# An antibody Fv against aldoketomutase

The target was aldoketomutase from a Poribacteria bacterium. Its site was a largely acidic surface, formed by several loops and the strands beside them. The binder was an antibody Fv. All structures and binding outcomes described here were computed, and none had experimental support.

Target sequence: MAVFLHTRVRVSDLDNSINWYCDHLGFKVKSRSDKSPAGNQIVHLELPGNAHTLELTYSPDYDLQVQEDLMHFAIGVPDLVEFCDVLEKAGLEIWPDEWRKQFTTGGMKMAFITDPDGYEVELLERKDAAGDQLDVLKES

Starting binder: VH: DVQLQESGPGLVKPSQSLSLTCTVTGYSITNGAELNWIRQFPGNKLEWMGYIEAEGLLRYNPSLKSRISITRDTSKNQFFLQLNSVTTEDTATYYCAIFEGVLQYWGQGTLVTVSA VL: DIVLTQSPTIMSVSPGEKVTLTCSASSSINTNNMYWYQQKPGSSPKVWIYSASNLASGVPARFSGSGSGTSYSLTISSMEAEDAASYFCLQHFKRRYTFGGGTKLELK

Here is the predicted structure of the unmutated complex.
């Protein structure tokens, strides 16, 4: 049986990305390393209640170009409207526009935010979001 | 053979709302594409105003967010622009356009003049 | 918001001359998200170059696009009369689009 341990993304400014994920999505720094022979800097971010980590990698000679609509992460939150309200008050752009009206009138209940490099984070409502113990994992 | 045609009043008074229709033939607006409104001011500058995509999700230019509404009617294969509280600075040629990746279809444009 | 700046606003060029049009971005953009449009009077804009360097279907081989980061160029190796038009750059980021102010290319 396999275990999905982490997802790595390259970033253009390591501390800026750490602050973005920690401040807005509740990640915590799990570990940090800058001992790579190529000068790479690596940070593992953990989301409490989840074994899977987000690995941020900075490489000094890498020309980072993040393609829109290539990939995204998805994070489940117990109250999507409340979560998006907090993010909007913090100055983040929420897609889709008019998301509150859409969520309350029977439209799709999902949202996207974009990190500093252009990686998209999808936000989905999961009433019992408790990390790896979500009932959705048991049903699949 | 995809065609887009803008329609609506060519003259609007200040403080009123501007309303336009894009009628699409040869392409289903329920396909996975962005249904855009773009305007071109006197002096040739272009401004992307916003889109509605095939699932009904919206994206607006932040500068217009408080006054713009984009909607669609999939049964008529049409999508719509409403711009509220217009001023003479909203005088422009308005285009509808469908963006499907690098493939784009544009209407011919319609001039809307905002004048007392 | 990313601002695209095109200079000059108007350029007059003799037939056969090399033309270079520039588009400068206020911050680095993804080359895959950079487009150039050609627009002739009375017509809607047409995609001319996509992903910074790929010619759209039907665009003559004398056109090329280049650039990365904050600096992009459209080049015509030898000006033809039919190339007289307005040219706009466009980029997209965070699911929204921004146009440059345009350069009107005239035949001298």
């Amino acid at each position: 049986m396999a275990v999905f341990l982490h997802t790595r993304v390259r970033v253009s400014d390591l501390d800026n990305s750490i602050n973005w994920y920690c401040d807005h999505l509740g990640f915590k720094v799990k570990s940090r390393s800058d001992k790579s022979p190529a000068g790479n800097q690596i940070v593992h971010l953990e989301l409490p209640g989840n074994a899977h980590t987000l690995e941020l990698t900075y490489s000094p000679d890498y020309d980072l170009q993040v393609q829109e609509d290539l990939m995204h992460f998805a994070i489940g939150v117990p109250d999507l409207v409340e979560f998006c309200d907090v993010l909007e008050k913090a100055g983040l752009e929420i897609w889709p526009d008019e998301w509150r009206k859409q969520f309350t009138t029977g439209g799709m209940k999902m949202a996207f935010i974009t990190d500093p490099d252009g990686y998209e984070v999808e936000l989905l409502e999961r009433k019992d979001a408790a990390g790896d113990q979500l009932d959705v994992l048991k049903e699949s | 053979d995809v065609q887009l045609q803008e329609s609506g009043p060519g003259l609007v008074k200040p403080s009123q709302s501007l309303s336009l229709t894009c009628t699409v033939t040869g392409y289903s607006i329920t396909n996975g594409a962005e249904l855009n409104w773009i305007r071109q001011f006197p002096g040739n500058k272009l401004e992307w105003m916003g889109y509605i995509e095939a699932e009904g999700l919206l994206r607006y230019n932040p500068s217009l967010k408080s006054r713009i509404s984009i909607t669609r009617d999939t049964s008529k294969n049409q999508f719509f622009l409403q711009l509220n509280s217009v001023t003479t600075e909203d005088t422009a040629t308005y285009y509808c356009a469908i963006f499907e990746g690098v493939l784009q279809y544009w209407g011919q444009g319609t001039l809307v003049t905002v004048s007392a | 918001d990313i601002v695209l700046t095109q200079s000059p606003t108007i350029m007059s060029v003799s037939p056969g001359e090399k033309v270079t049009l520039t588009c400068s971005a206020s911050s680095s953009i993804n080359t895959n998200n950079m487009y150039w449009y050609q627009q002739k009077p009375g017509s809607s804009p047409k995609v001319w170059i996509y992903s910074a360097s790929n010619l759209a279907s039907g665009v003559p081989a004398r056109f090329s696009g280049s650039g990365s980061g904050t600096s992009y160029s459209l080049t015509i190796s030898s000006m033809e009369a039919e190339d007289a038009a307005s040219y706009f750059c466009l980029q997209h980021f965070k699911r929204r689009y921004t146009f440059g102010g345009g350069t009107k290319l005239e035949l001298k």

Numbering is sequential along each chain. Binder residues are marked VH or VL, and unmarked residues belong to the target.

At the start, VH CDR-H2 lay against the target loop from E93 to E98. VL CDR-L1 met Q65 and V66, while CDR-L3 reached E68, E93, W95 and the strand residues T114, G118 and E120. Each variant was made from the incumbent, the best design so far, and its replacements were kept only if predicted binding improved.

## CDR-L1 and the CDR-H2 contact strip

Relative to the incumbent, VL I29V left the predicted association about the same. Neither isoleucine nor the smaller valine made steady contact with the target from this CDR-L1 position.

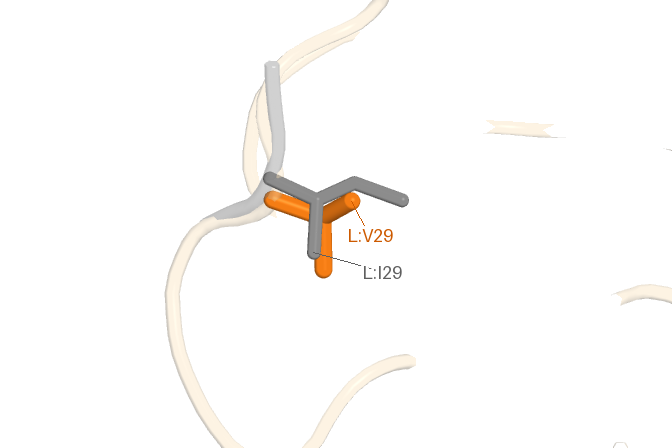
VL I29V, with the old side chain gray and the new one orange; target residues, blue in close-ups, were too distant to be drawn. Throughout, dashed lines are the polar contacts of just the one model drawn; the discussion ignores those that don't recur across predictions.

Carrying VH L57I, the binder roughly matched the incumbent in predicted binding. In CDR-H2, leucine had rested against W95, P96 and M110, whereas isoleucine touched only P96. The VH L58 backbone lost its hydrogen bond to W95, and VL F93 left G118. New hydrogen bonds, from VL N30 and VL N33 to Q67 and from the VL F93 backbone to E68, may have compensated.

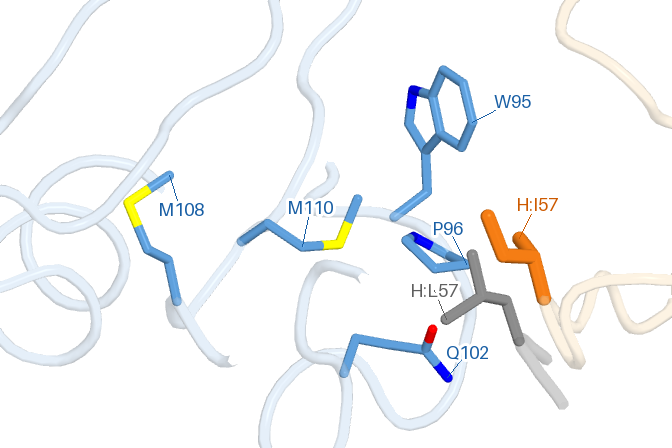
VH L57I beside target W95, P96 and M110.

Owing to VH L58F, the modelled complex weakened. Phenylalanine kept leucine's backbone bonds to W95 and D97 and its packing against D97 and E98, and also reached Q102. However, VH Y60 lost its side-chain contacts with D97 and E98, and VH E34 approached the like-charged E68. The larger ring may have unsettled its neighbours at a cost that new packing between VH E53 and W95 did not repay.

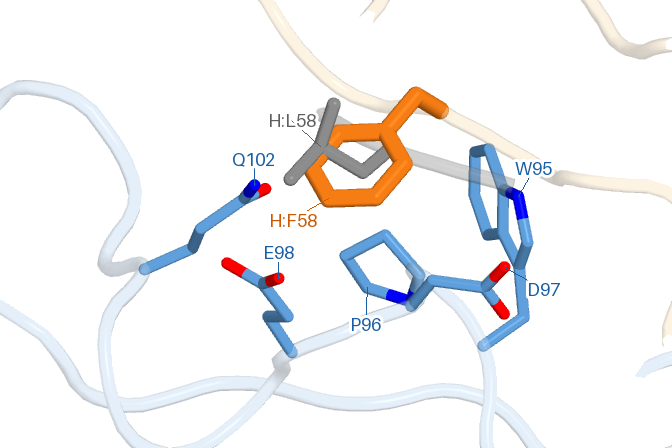
VH L58F beside target W95, D97, E98 and Q102.

VH L57T appeared to impair predicted binding. Like isoleucine, threonine touched only P96, and the contacts of VH L58 with W95 and VL F93 with G118 again disappeared. VL R95 settled against D69, but the extra VL hydrogen bonds seen with isoleucine did not form, which might explain the difference.

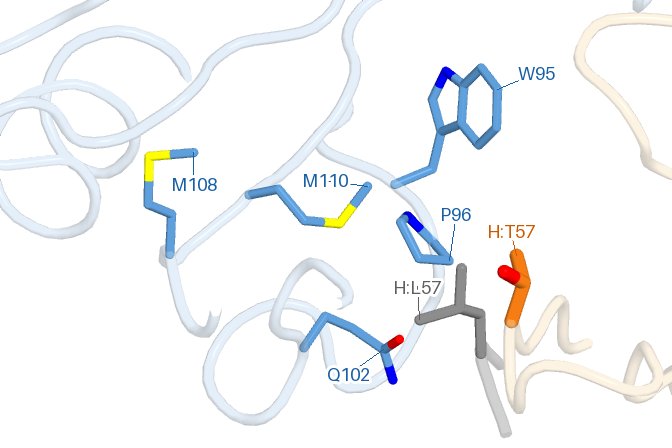
VH L57T beside target W95, P96 and M110.

Once VH L58V and VL K94H were made, the predicted interaction was undermined. Valine retained the contacts with D97 and E98 but lost the backbone bond to W95. In CDR-L3, histidine stayed against T114 and added a hydrogen bond to it, while the backbone bond to E68 vanished. Either replacement could have been responsible.

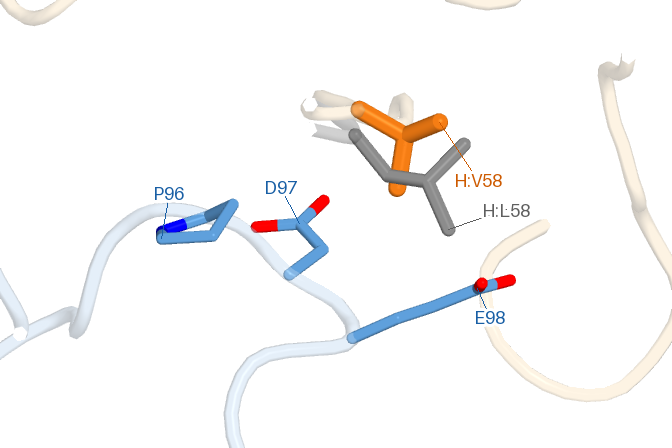
VH L58V beside target P96, D97 and E98.

Relative to the incumbent, VH L58Y greatly weakened the predicted association. The binder could no longer be placed reliably, so its contacts were unknown. Together with the phenylalanine result, this suggested that an aromatic ring fitted poorly where leucine lay against D97 and E98.

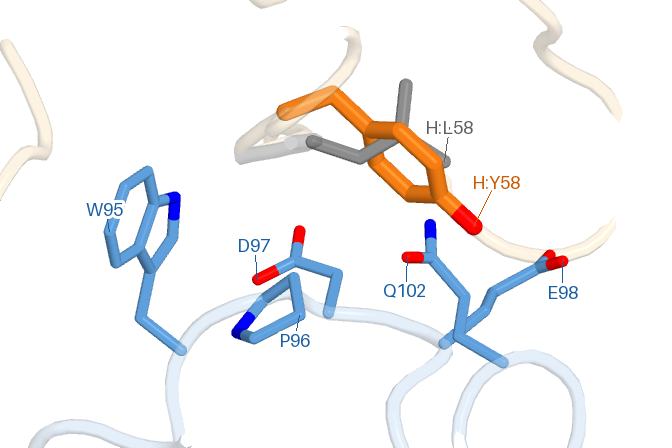
VH L58Y with target W95, D97, E98 and Q102.

With VH R59H and VH Y60K, the binder was predicted to fall far short of the incumbent, and no dependable pose emerged. Arginine had formed salt bridges with E93 and D97 and leaned on W95, a role that the shorter, mostly neutral histidine would struggle to fill. Lysine removed the ring that had lain against D97 and E98. The separate costs remained unknown.

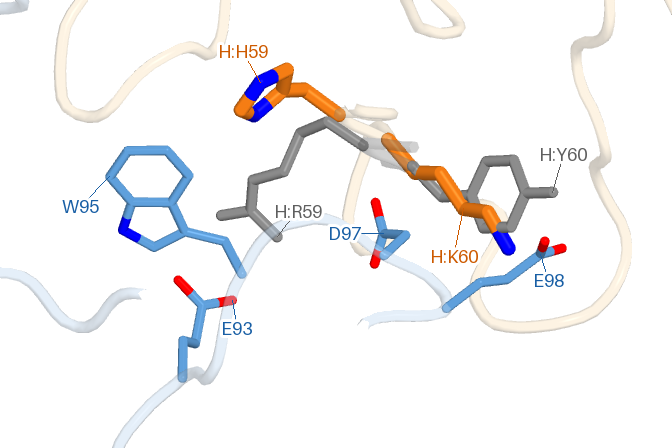
VH R59H and VH Y60K with target E93, W95, D97 and E98.

## CDR-H2 and the VL loops

Owing to VH A54Y, the modelled complex strengthened, and this variant became the incumbent. Alanine had made no steady contact, whereas tyrosine reached from CDR-H2 to hydrogen-bond with D69. Its length and hydroxyl group probably suited that carboxylate. VL R95 also packed against D69 and the VL N32 backbone bonded to Q65, although VH E34 now sat near the like-charged E68.

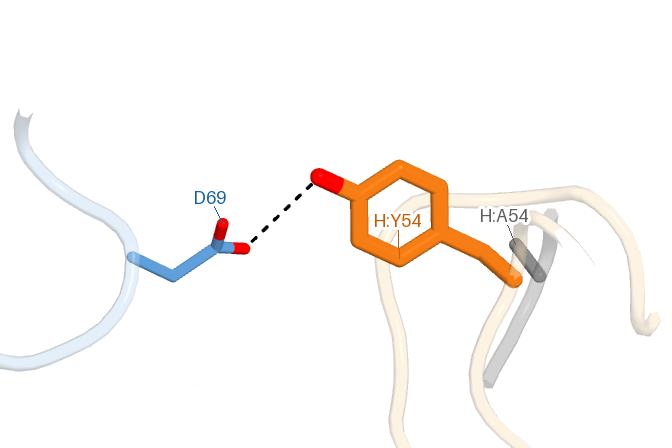
VH A54Y beside target D69, with the old binder laid onto the new pose.

VH Y60E appeared to impair binding in the prediction. Tyrosine had packed against D97 and E98, with a backbone bond to the former and a hydrogen bond to the latter. Glutamate kept only the packing against D97 and put a negative charge beside both acids, making repulsion a likely contributor.

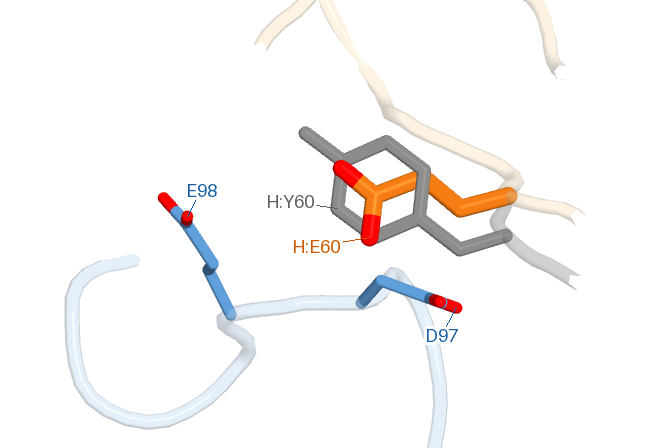
VH Y60E beside target D97 and E98.

Once VH L58I and VL R96P were made, the predicted interaction was severely undermined, leaving no trustworthy pose. Isoleucine changed the branching of a side chain that had fitted against D97 and E98. Proline removed the charge that had paired with E93 and may also have distorted CDR-L3. Neither effect was isolated.

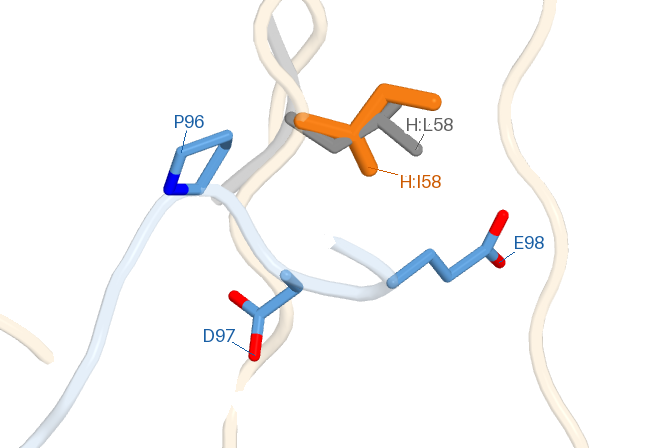
VH L58I with target P96, D97 and E98, the variant laid onto the earlier design's pose.

Relative to the incumbent, VH Y60R with VL R96H sharply weakened the predicted association. The new arginine formed a salt bridge with D97 but gave up tyrosine's contacts with E98. Histidine lost the salt bridge to E93 and found no steady partner. The bond between VH Y54 and D69 also disappeared, so the new charge pair came with losses across the interface.

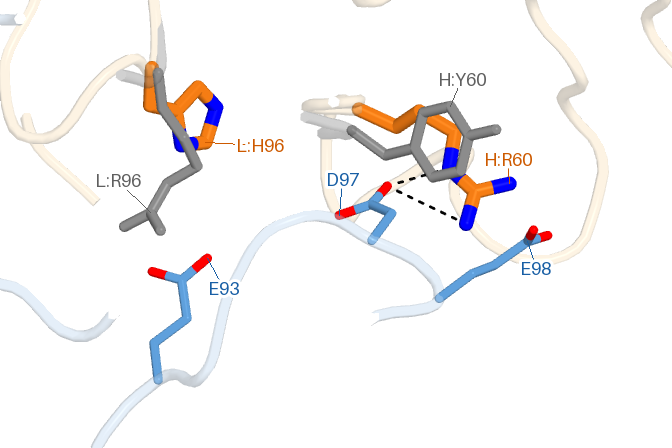
VH Y60R and VL R96H beside target E93, D97 and E98.

Carrying VH Y60R and VL N32W, the binder was predicted to underperform the incumbent by a wide margin. This time arginine formed salt bridges with both D97 and E98. In CDR-L1, tryptophan only grazed Q65 and Q67, and asparagine's backbone bond to Q65 was lost. The fault could have lain with either replacement, but complementary charge was not enough to rescue the pair.

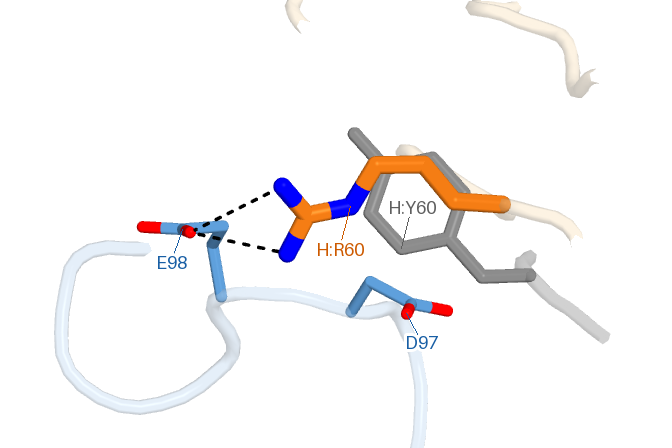
VH Y60R beside target D97 and E98.

## Around target E68

Owing to VH E34R and VL N30Y, the modelled complex strengthened, and both joined VH A54Y in the incumbent. In CDR-H1, arginine turned a like-charge encounter with E68 into a salt bridge. In CDR-L1, tyrosine traded asparagine's hydrogen bond to the V66 backbone for one to the D117 backbone, and packed against V66 as well as Q65. VL F93 also gained contact with D117. Both changes were chemically plausible, and neither could be credited alone.

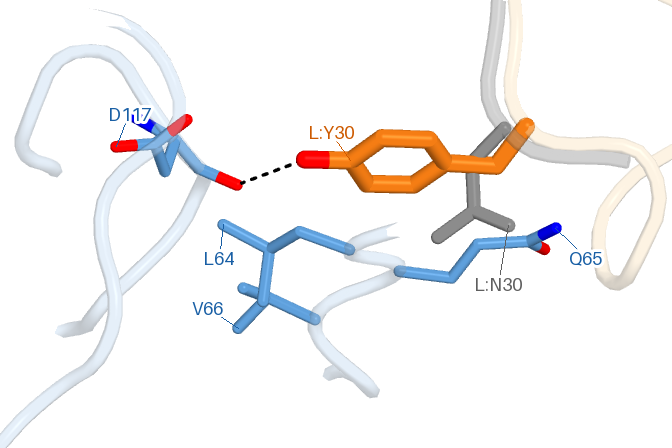
VL N30Y beside target L64, Q65, V66 and D117.

VL R95W appeared to impair predicted binding severely, and the pose became uncertain. This CDR-L3 arginine had formed salt bridges with D69 and E120, bonded to E68 through its backbone, and packed against E68, D69 and target W95. Tryptophan offered bulk without charge and probably could not link these parts of the site.

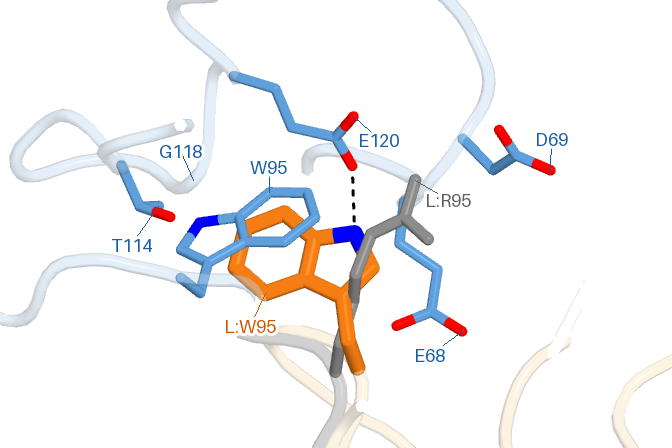
VL R95W with target E68, D69, W95 and E120.

## The middle of CDR-H2

Once VH L57S was made, the predicted interaction stayed about as it was, and leucine was retained. By now leucine touched only P96, which serine also did, so there may have been little packing to lose. The loss of hydrogen bonds from VL N32 to Q65 and from the VL K94 backbone to E68 had no evident cost.

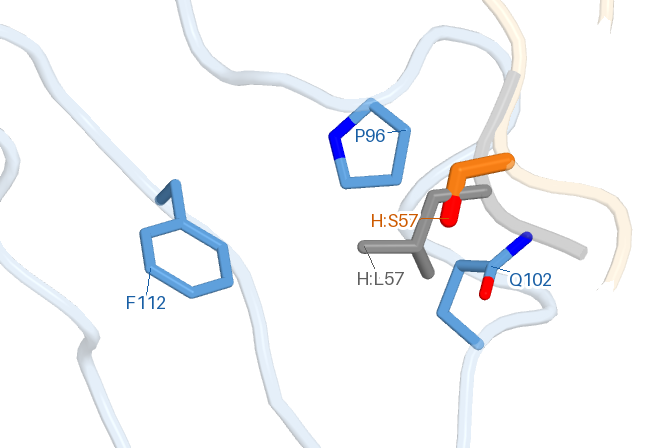
VH L57S beside target P96, Q102 and F112.

Relative to the incumbent, VH E53D strengthened the predicted association and was kept. Neither glutamate nor the shorter aspartate steadily touched the target. Elsewhere, VH R34 gained packing against E68, and VL N32 lost a hydrogen bond to Q65. The effect may have been indirect, since the contacts did not clearly explain it.

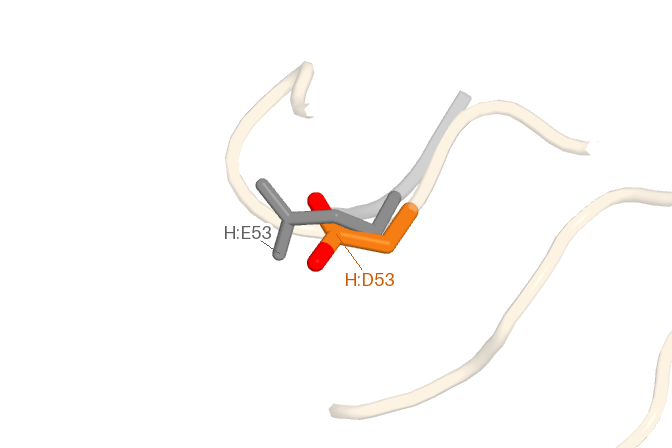
VH E53D, with no target residue near enough to be drawn.

## The whole interface

The best design combined VH E34R, VH E53D, VH A54Y and VL N30Y. Its predicted binding was far better than that of the starting binder, and its interface was modelled with confidence.

Final binder: VH: DVQLQESGPGLVKPSQSLSLTCTVTGYSITNGARLNWIRQFPGNKLEWMGYIDYEGLLRYNPSLKSRISITRDTSKNQFFLQLNSVTTEDTATYYCAIFEGVLQYWGQGTLVTVSA VL: DIVLTQSPTIMSVSPGEKVTLTCSASSSIYTNNMYWYQQKPGSSPKVWIYSASNLASGVPARFSGSGSGTSYSLTISSMEAEDAASYFCLQHFKRRYTFGGGTKLELK

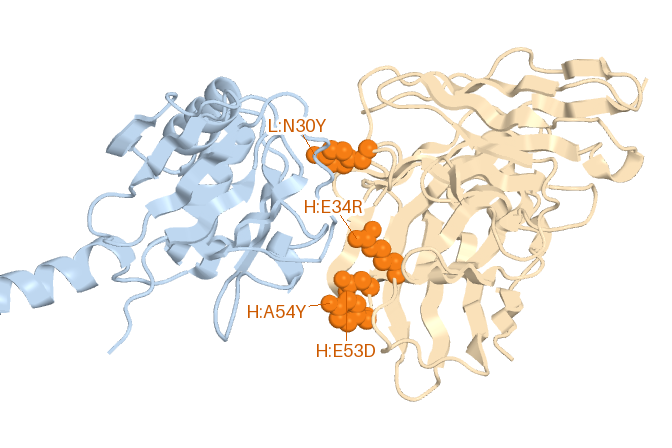
The final complex, with the target pale blue, the binder pale orange and the side chains that differ from the start as orange spheres.

The predictions favored arginines placed against the target's acids: VH R59 at E93 and D97, VL R95 at D69 and E120, VL R96 at E93, and VH R34 at E68. Of these, only VL R95 was tested alone. They also favored tyrosines able to donate hydrogen bonds: VH Y54 to D69, VH Y60 to E98 and, as part of a paired change, VL Y30 to the D117 backbone. Leucine remained the preferred residue at VH 58, where the backbone paired with D97, and aspartate was preferred to glutamate at VH 53. VH 57 tolerated isoleucine or serine in the designs where each was tried, though threonine fared worse.

The predictions argued against aromatic rings at VH 58, an acid at VH 60, and replacing the interface arginines. Positive charge was no general remedy, since every variant with lysine or arginine at VH 60 fared far worse, though each carried a second replacement. The favored approach was to preserve VH 58 to 60 and the CDR-L3 arginines while adding complementary contacts around them.